The binder covers a long, mostly helical surface on a Phasin domain-containing protein from Alphaproteobacteria, where nonpolar side chains are interspersed with serines and glutamines. The binder itself is a 64-residue miniprotein with two helices. All structures and changes in binding here come from prediction, not measurement.

Target: MSDKFAAATKSIEDAVSTAKQNLEGLVKAQQEQVEKASAQILKSYDELSVLTKGNVDAVVKSGTIVAKGAEEAGKQVAAFTQSSLEKSVSTGKALLAVKTIQELIELQSAFAKASFDALVSESSKLQELSVKIANEALAPISERVTLTVDTLSKKPLAA

Starting binder: SNSKKETEKLLKKLEEEEAEFFELFEELFEKSGGNGIKGFLVLFKFFEVKEFFEFTIEIIKKLA

Predicted starting complex, target first:
């Protein structure tokens, strides 16, 4: 996840640096040709500036999605913990109320099985939530990578 | 005597169940792959179930 973020940021930085170098070279050209080339270069620079802002906005959006997802995960864990404690108290009361050793063993076995099953279910829910958050957080990044590549392919460097 | 012998048989069965559940929790912990949240939940439930097994065993021993 963070590797794709770093790669996207570096790609944009490299594109901006290259555009600045091309501008510097053209300023040393003939004045009449510089005037026409300057307009085209300034338009390219403006487009790169918009691309940079768009990529920063996508990173902020992705970070917001991750933060909201972490909050959701925390609430889910808190709810599971509370439900587990309520079940434990209920089971403890039931254990003290049974009248035979056989009933004690049966209740303990049922509690252990129910507890294990609840844990498996909760682990599956957390996995599903993690996948959902990852997909949602990557969507803005993926869109910006595609747009940036398409834009830079449309305006090849001095070639 | 008969009741005591039956209690010992049931206690041994309970101890065997405890061992089986601990193996299941251990497997699930390994499958969590070091996921902090998943690992925490497995350990939380493991200790919860472990305490109830120990509590039940203590009760049975007092009745015997």
């Amino acid at each position: 996840m963070s590797d794709k973020f770093a790669a996207a940021t570096k790609s944009i930085e490299d594109a901006v640096s290259t555009a600045k170098q091309n501008l510097e070279g053209l300023v040393k050209a003939q004045q009449e040709q510089v005037e026409k080339a300057s307009a085209q270069i300034l338009k390219s620079y403006d487009e790169l500036s918009v691309l940079t802002k768009g990529n920063v906005d996508a990173v902020v959006k992705s970070g917001t999605i991750v933060a909201k997802g972490a909050e959701e995960a925390g609430k889910q864990v808190a709810a599971f913990t509370q439900s587990s404690l309520e079940k434990s108290v209920s089971t403890g009361k039931a254990l003290l109320a049974v009248k035979t050793i056989q009933e004690l063993i049966e209740l303990q076995s049922a509690f252990a099985k129910a507890s294990f099953d609840a844990l498996v279910s909760e682990s599956s829910k957390l996995q599903e939530l993690s996948v959902k958050i990852a997909n949602e957080a990557l969507a803005p990044i993926s869109e910006r990578v595609t747009l940036t590549v398409d834009t830079l392919s449309k305006k090849p460097l001095a070639a | 005597s008969n009741s005591k012998k039956e209690t010992e048989k049931l206690l041994k069965k309970l101890e065997e169940e405890e061992a089986e559940f601990f193996e299941l929790f251990e497997e699930l912990f390994e499958k969590s792959g070091g996921n902090g949240i998943k690992g925490f939940l497995v350990l939380f439930k493991f200790f919860e179930v472990k305490e109830f097994f120990e509590f039940t065993i203590e009760i049975i021993k007092k009745l015997a």

## Design 1: V49P

The starting baseline has no reliable pose, so Val49, in the binder's second helix, has no assignable contacts. With V49P, the predicted outcome for binding is a decline. The pose stays uncertain, but proline lacks a backbone NH and probably disrupts the helix.

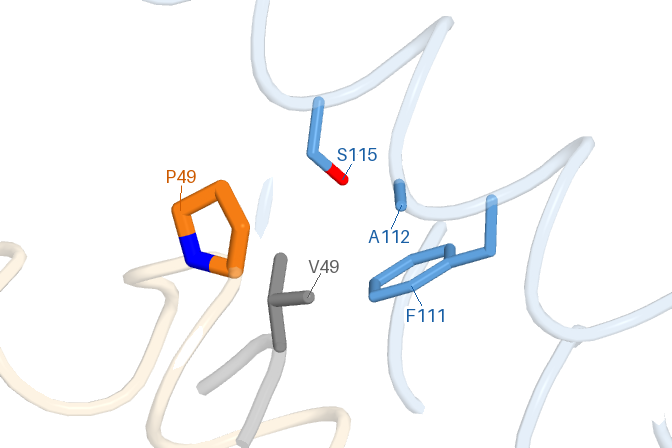
V49P near target Phe111, Ala112 and Ser115, with the old side chain gray, the new one orange and target residues blue. Throughout, dashed lines are the polar contacts of just the one model drawn; the text follows the consensus of the predictions, so the two can differ.

## Design 2: F21Y

The binder's Phe21, in the first helix, likewise has no known partners. Put simply, F21Y is predicted to make this binder stick much more tightly. A credible pose emerges, with Tyr21 against the target's Ala112, Lys113 and Phe116 and hydrogen-bonded to the Lys113 backbone. The added hydroxyl plausibly helps locate the ring. This becomes the baseline.

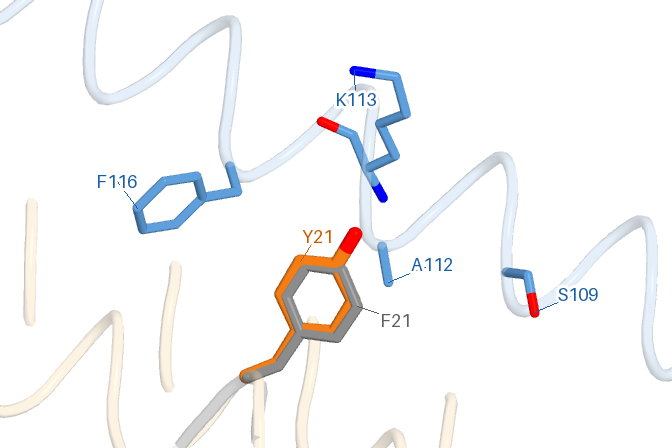
F21Y with target Ala112, Lys113 and Phe116.

## Design 3: K45E

Lys45, in the binder's second helix, lies along the target's Phe80, Ser115 and Leu119 and hydrogen-bonds to Ser84. What happens to predicted binding with K45E is that it goes down. Glutamate keeps most of these contacts and adds a salt bridge to target Lys87, but loses Ser115. Binder Thr56 also loses its hydrogen bond to target Gln108, so the cost may lie in shifts elsewhere.

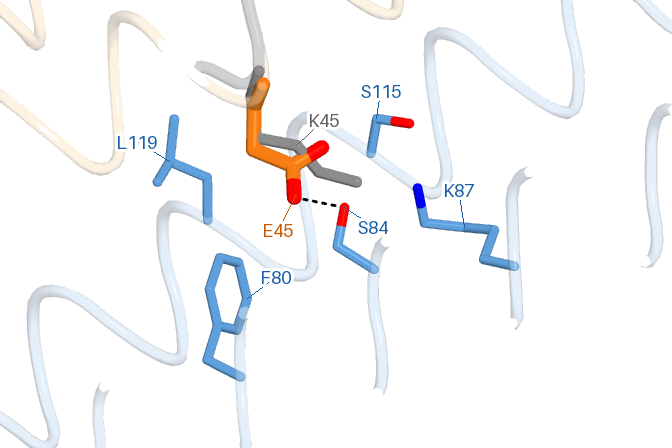
K45E with target Phe80, Ser84, Lys87, Ser115 and Leu119.

## Design 4: N2Y+I37F+F52M+F55L

Binder Asn2 has no lasting contact, and Ile37 only grazes the target's Val77 and Leu126. Binder Phe52 rests on the target's Ser88, Thr91, Gly92, Leu95 and Phe111, and Phe55 on Leu95. The computed outcome is a large improvement, and all four mutations enter the baseline.

Phe37 covers the target's Ala73, Gly74 and Val77, where small side chains presumably leave room for a ring. Flexible Met52 keeps the old partners and adds target Gln108. Leu55 still meets target Leu95, and Tyr2 remains unengaged. Better packing is a reasonable explanation, though no single mutation can be credited.

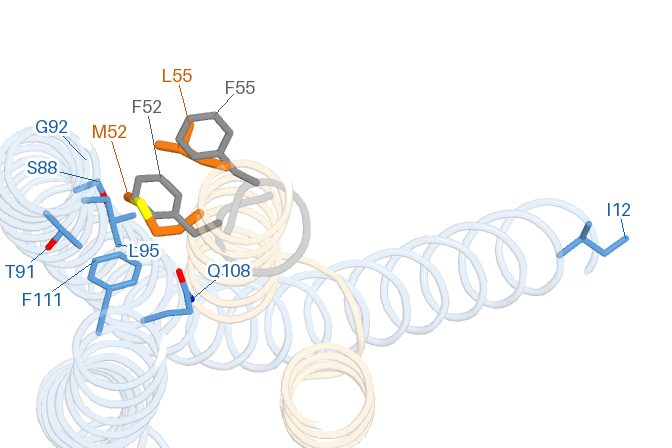
F52M and F55L with target Ser88, Thr91, Gly92, Leu95, Gln108 and Phe111.

## Design 5: L24F+F53V+I60L+L63Y

Binder Leu24 touches the target's Phe116, Phe53 its Gln108 and Ala112, and Ile60 its Ile101 and Leu104, while Leu63 brushes Lys99, Ile101 and Leu104. Together, the mutations are predicted to make the binder stick far less tightly.

Phe24 and Leu60 keep their partners and Tyr63 settles on target Ile101, but Val53 hardly reaches target Gln108. The binder's first helix also loses contact with the target's Ile105, Gln108 and Ser109. Shrinking position 53 may contribute, but it is not isolated.

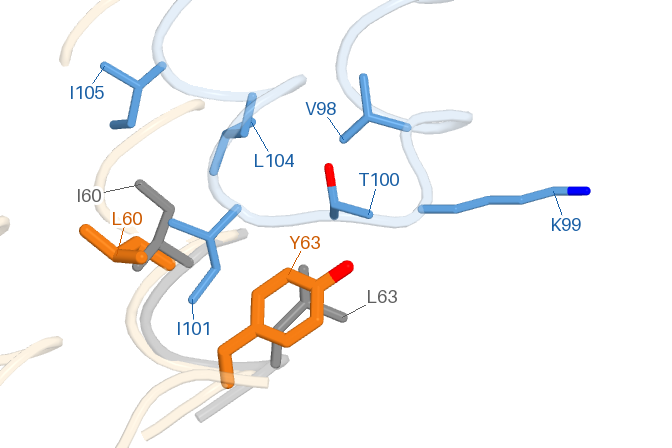
I60L and L63Y with target Lys99, Ile101, Leu104 and Ile105.

## Design 6: F44H

Binder Phe44 spans the target's Thr81, Ser84 and Leu85. With F44H, modelled binding goes down. Histidine retains only Thr81, suggesting that a smaller, more polar ring covers this patch less well.

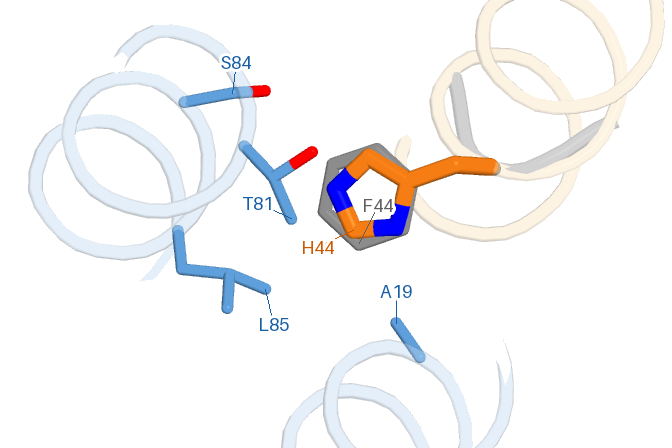
F44H with target Thr81, Ser84 and Leu85.

## Design 7: K45E

K45E returns on the current baseline, where Lys45 still meets the target's Phe80, Ser84, Ser115 and Leu119. The predicted outcome is essentially no change. Glutamate again loses Ser115, now without forming a salt bridge. Binder Thr56 keeps its hydrogen bond this time, so the earlier penalty seems to depend on context more than on charge.

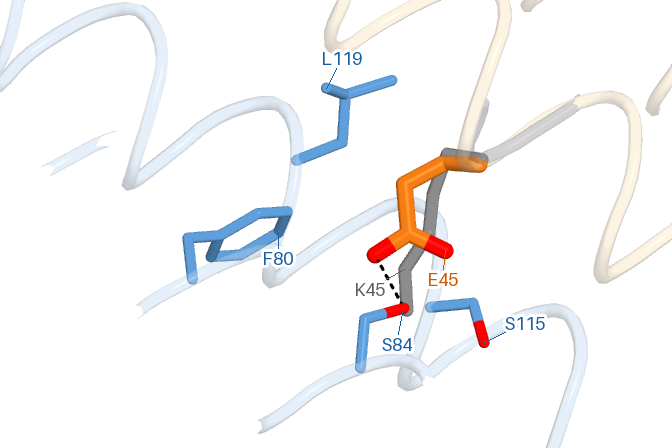
K45E with target Phe80, Ser84, Ser115 and Leu119.

## Design 8: L28V+K38L+F44H+I59L

Binder Leu28 touches the target's Phe116 and Leu119, while Lys38 lies on its Leu126 and hydrogen-bonds to Gln127. Binder Phe44 covers the target's Thr81, Ser84 and Leu85, and Ile59 its Leu95 and Leu104. This set is expected to stick about as well as the baseline, which stays.

Val28 keeps only target Phe116, His44 only target Thr81, and Leu38 trades the hydrogen bond for contact with target Ser123. Leu59 adds target Leu96, and binder Leu63 settles against target Thr100 and Ile101. These gains may offset the cost of F44H.

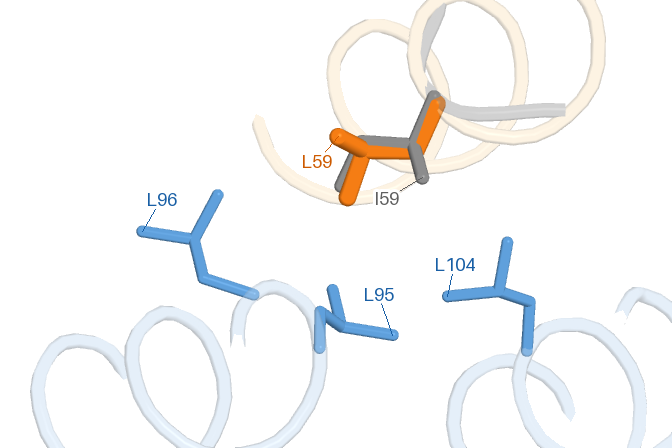
I59L with target Leu95, Leu96 and Leu104.

## Design 9: E48L

Binder Glu48 touches the target's Ser84 and hydrogen-bonds to Ser88. With E48L, predicted binding stays roughly put. Leucine keeps Ser84 but cannot make the hydrogen bond, which apparently adds little.

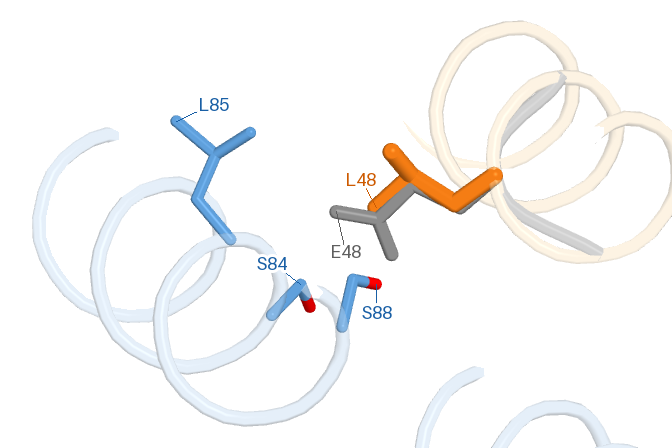
E48L with target Ser84, Leu85 and Ser88.

## Design 10: F25N+K45R+E48N+F53M

Binder Phe25 sits on the target's Phe116 and Leu119, and Phe53 on its Gln108 and Ala112. Binder Lys45 and Glu48 both meet target Ser84 and hydrogen-bond to it and Ser88, respectively. The computed outcome is a steep decline, with no dependable pose left. Putting polar asparagine against a hydrophobic patch makes F25N a suspect, but the mutations cannot be separated.

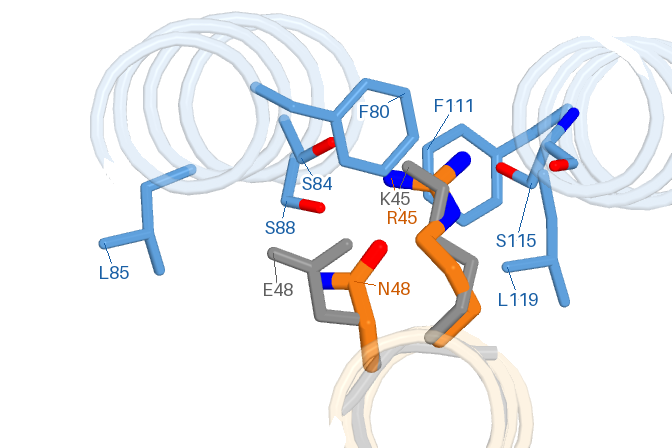
K45R and E48N, laid onto the baseline pose, with target Phe80, Ser84, Ser88 and Leu119.

## Design 11: L24M

Binder Leu24 contacts only the target's Phe116. L24M is predicted to leave the binder sticking much as before. Methionine meets the same ring, and its similar size and hydrophobicity probably make it an even trade.

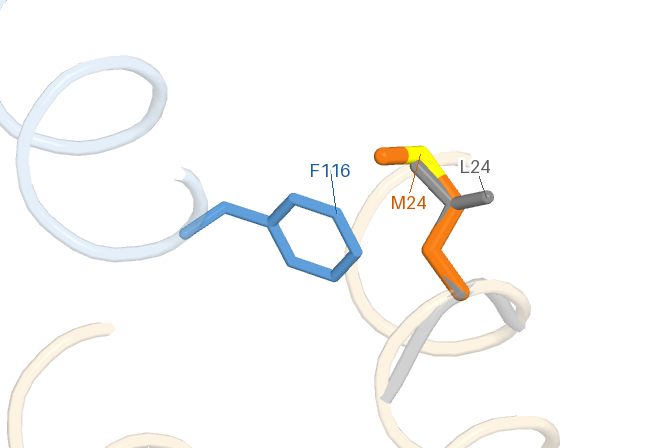
L24M with target Phe116.

## Design 12: K38L

Binder Lys38, which lies on the target's Leu126 and bonds to Gln127, now changes alone. With K38L, modelled binding holds about steady. Leucine gives up both partners for target Ser123, so this hydrogen bond at the end of the interface looks dispensable.

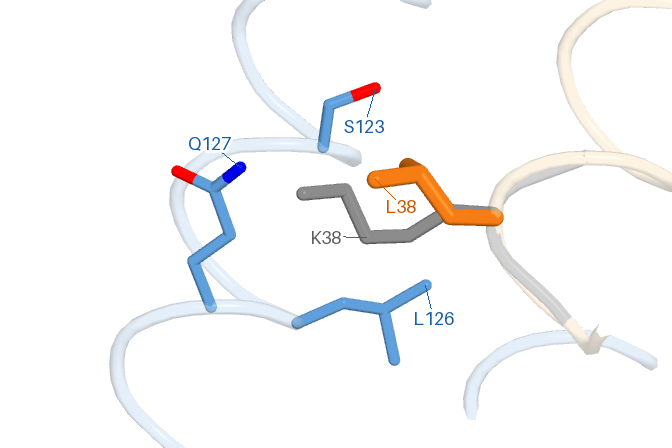
K38L with target Ser123, Leu126 and Gln127.

## Design 13: E17V+Y21E+F44Q+L63K

Binder Glu17 hydrogen-bonds to the target's Ser109, and Tyr21 engages its Ala112, Lys113 and Phe116. Binder Phe44 covers the target's Thr81, Ser84 and Leu85, and Leu63 skims the area around its Ile101. The predicted outcome is a large decline.

Val17 has no stable partner, Glu21 scarcely reaches target Ala112, Gln44 keeps only target Thr81, and Lys63 rests on target Leu104. Losing two aromatic rings and a hydrogen bond together probably undermines both helices' contacts.

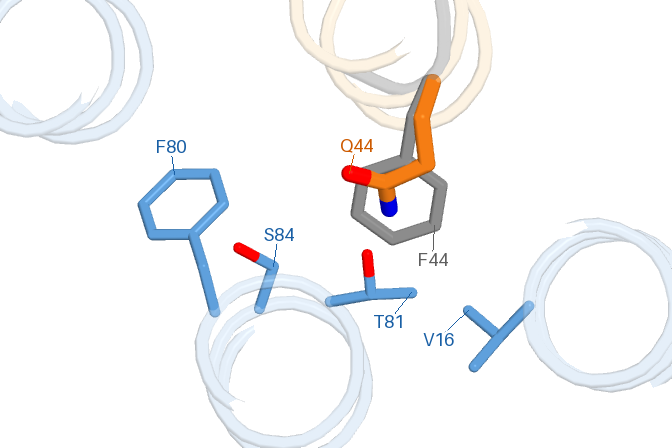
F44Q with target Phe80, Thr81 and Ser84.

## Design 14: K38R+L41A+K45A+F53L

Binder Lys38 meets the target's Leu126 and Gln127, and Leu41 its Val77, Phe80, Glu122 and Leu126. Binder Lys45 reaches the target's Phe80, Ser84, Ser115 and Leu119, and Phe53 its Gln108 and Ala112. The mutated binder is expected to stick about as tightly, and the baseline stands.

Ala41 retains only target Phe80, and Ala45 only target Leu119. However, Arg38 hydrogen-bonds to target Ser123, and both binder Glu18 and the Leu53 backbone bond to target Gln108, which may compensate. Binder Tyr21 loses its hydrogen bond, suggesting that this bond alone does not explain tyrosine's advantage.

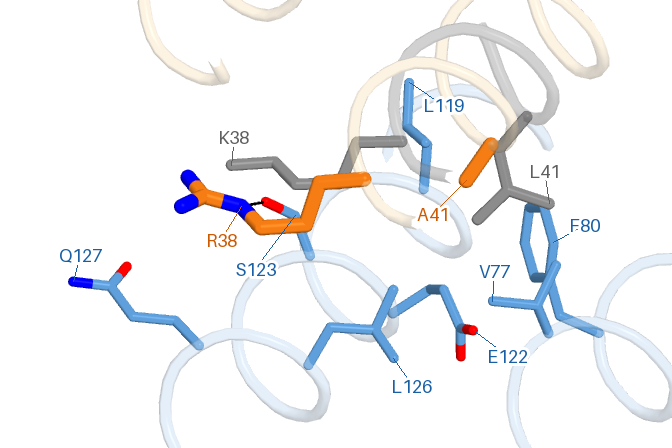
L41A and K38R with target Val77, Phe80, Glu122, Ser123 and Leu126.

## Design 15: E17P

Binder Glu17, in the first helix, touches and hydrogen-bonds to the target's Ser109. With E17P, computed binding drops. Proline makes no lasting contact, and binder Tyr21 loses its hydrogen bond too. Both the missing carboxylate and helix distortion could contribute.

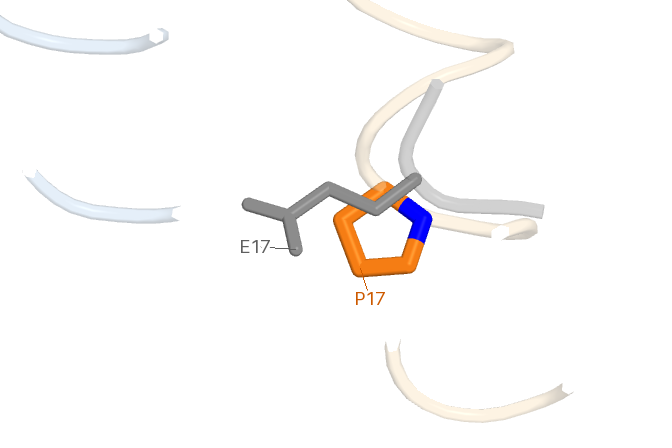
E17P, with no target residue close enough to draw.

## Design 16: L28V

Binder Leu28 bridges the target's Phe116 and Leu119. The predicted outcome of L28V alone is no appreciable change. The shorter valine keeps only Phe116, perhaps sufficient because binder Phe25 already covers Leu119.

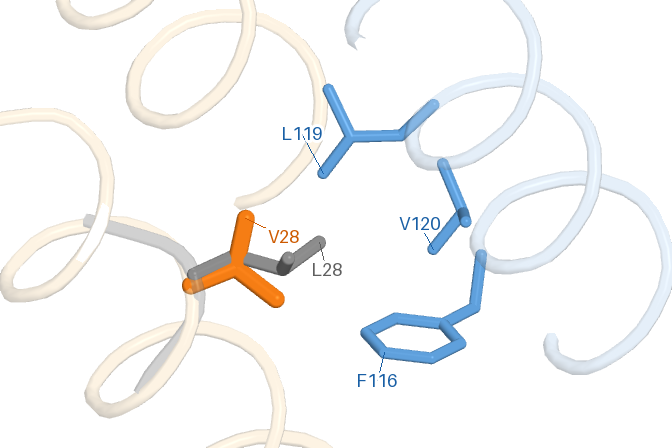
L28V with target Phe116, Leu119 and Val120.

## Design 17: E17R

E17R replaces binder Glu17, the partner of the target's Ser109, with a positive residue. This is predicted to make the binder stick less tightly. Arginine finds no steady partner, and first-helix contacts with the target's Ile101, Gln108 and Lys113 disappear. Since arginine suits helices, the lost Ser109 interaction is the likeliest thread shared with proline and valine.

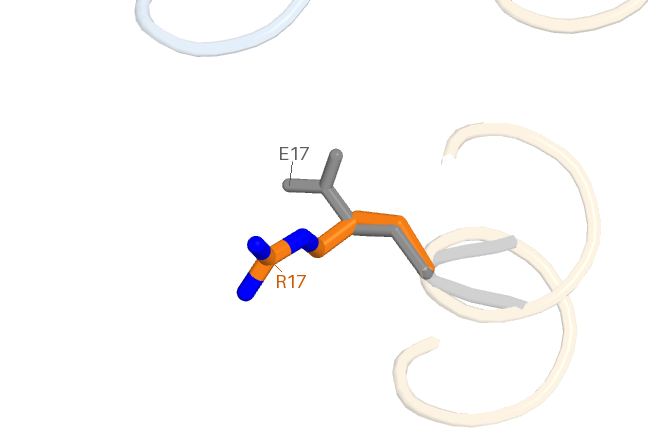
E17R, with no target residue close enough to draw.

## What this target wants

Design 4 is the best overall, carrying N2Y+F21Y+I37F+F52M+F55L. It has a confidently modelled interface and far better predicted binding than the start.

Final binder: SYSKKETEKLLKKLEEEEAEYFELFEELFEKSGGNGFKGFLVLFKFFEVKEMFELTIEIIKKLA

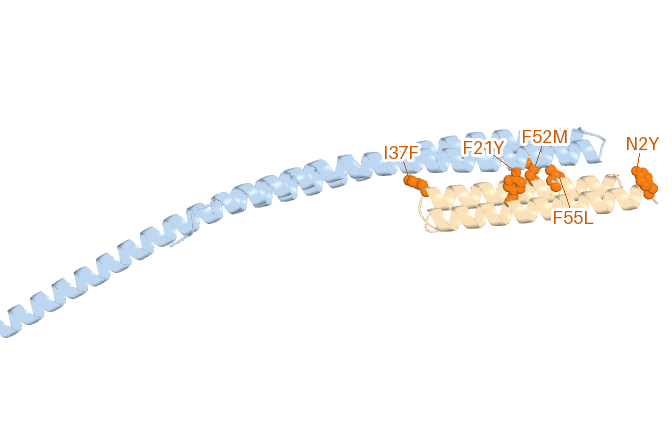
The final complex, with the target pale blue, the binder pale orange and the mutated side chains as orange spheres.

On the binder's first helix, the predictions favor Tyr21 against the target's Ala112, Lys113 and Phe116, and Glu17 bonding to its Ser109. Hydrophobic residues at binder positions 24, 25 and 28 surround target Phe116, with some freedom of shape at 24 and 28.

On the second helix, they favor Phe44 over the target's Thr81, Ser84 and Leu85. They also support Phe37 over the target's Ala73 and Gly74, Met52 near its Gly92 and Phe111, and Leu55 on its Leu95, though only as a group. Binder position 53 appears to suit a sizeable hydrophobe beside target Gln108. Positions 38, 45 and 48 are more forgiving in this background, and their hydrogen bonds seem optional.

The predictions argue against proline within the helices, replacing binder Glu17, and swapping the interface aromatics at 21, 25 and 44 for polar side chains, although the evidence at 21 and 25 comes from combined mutations.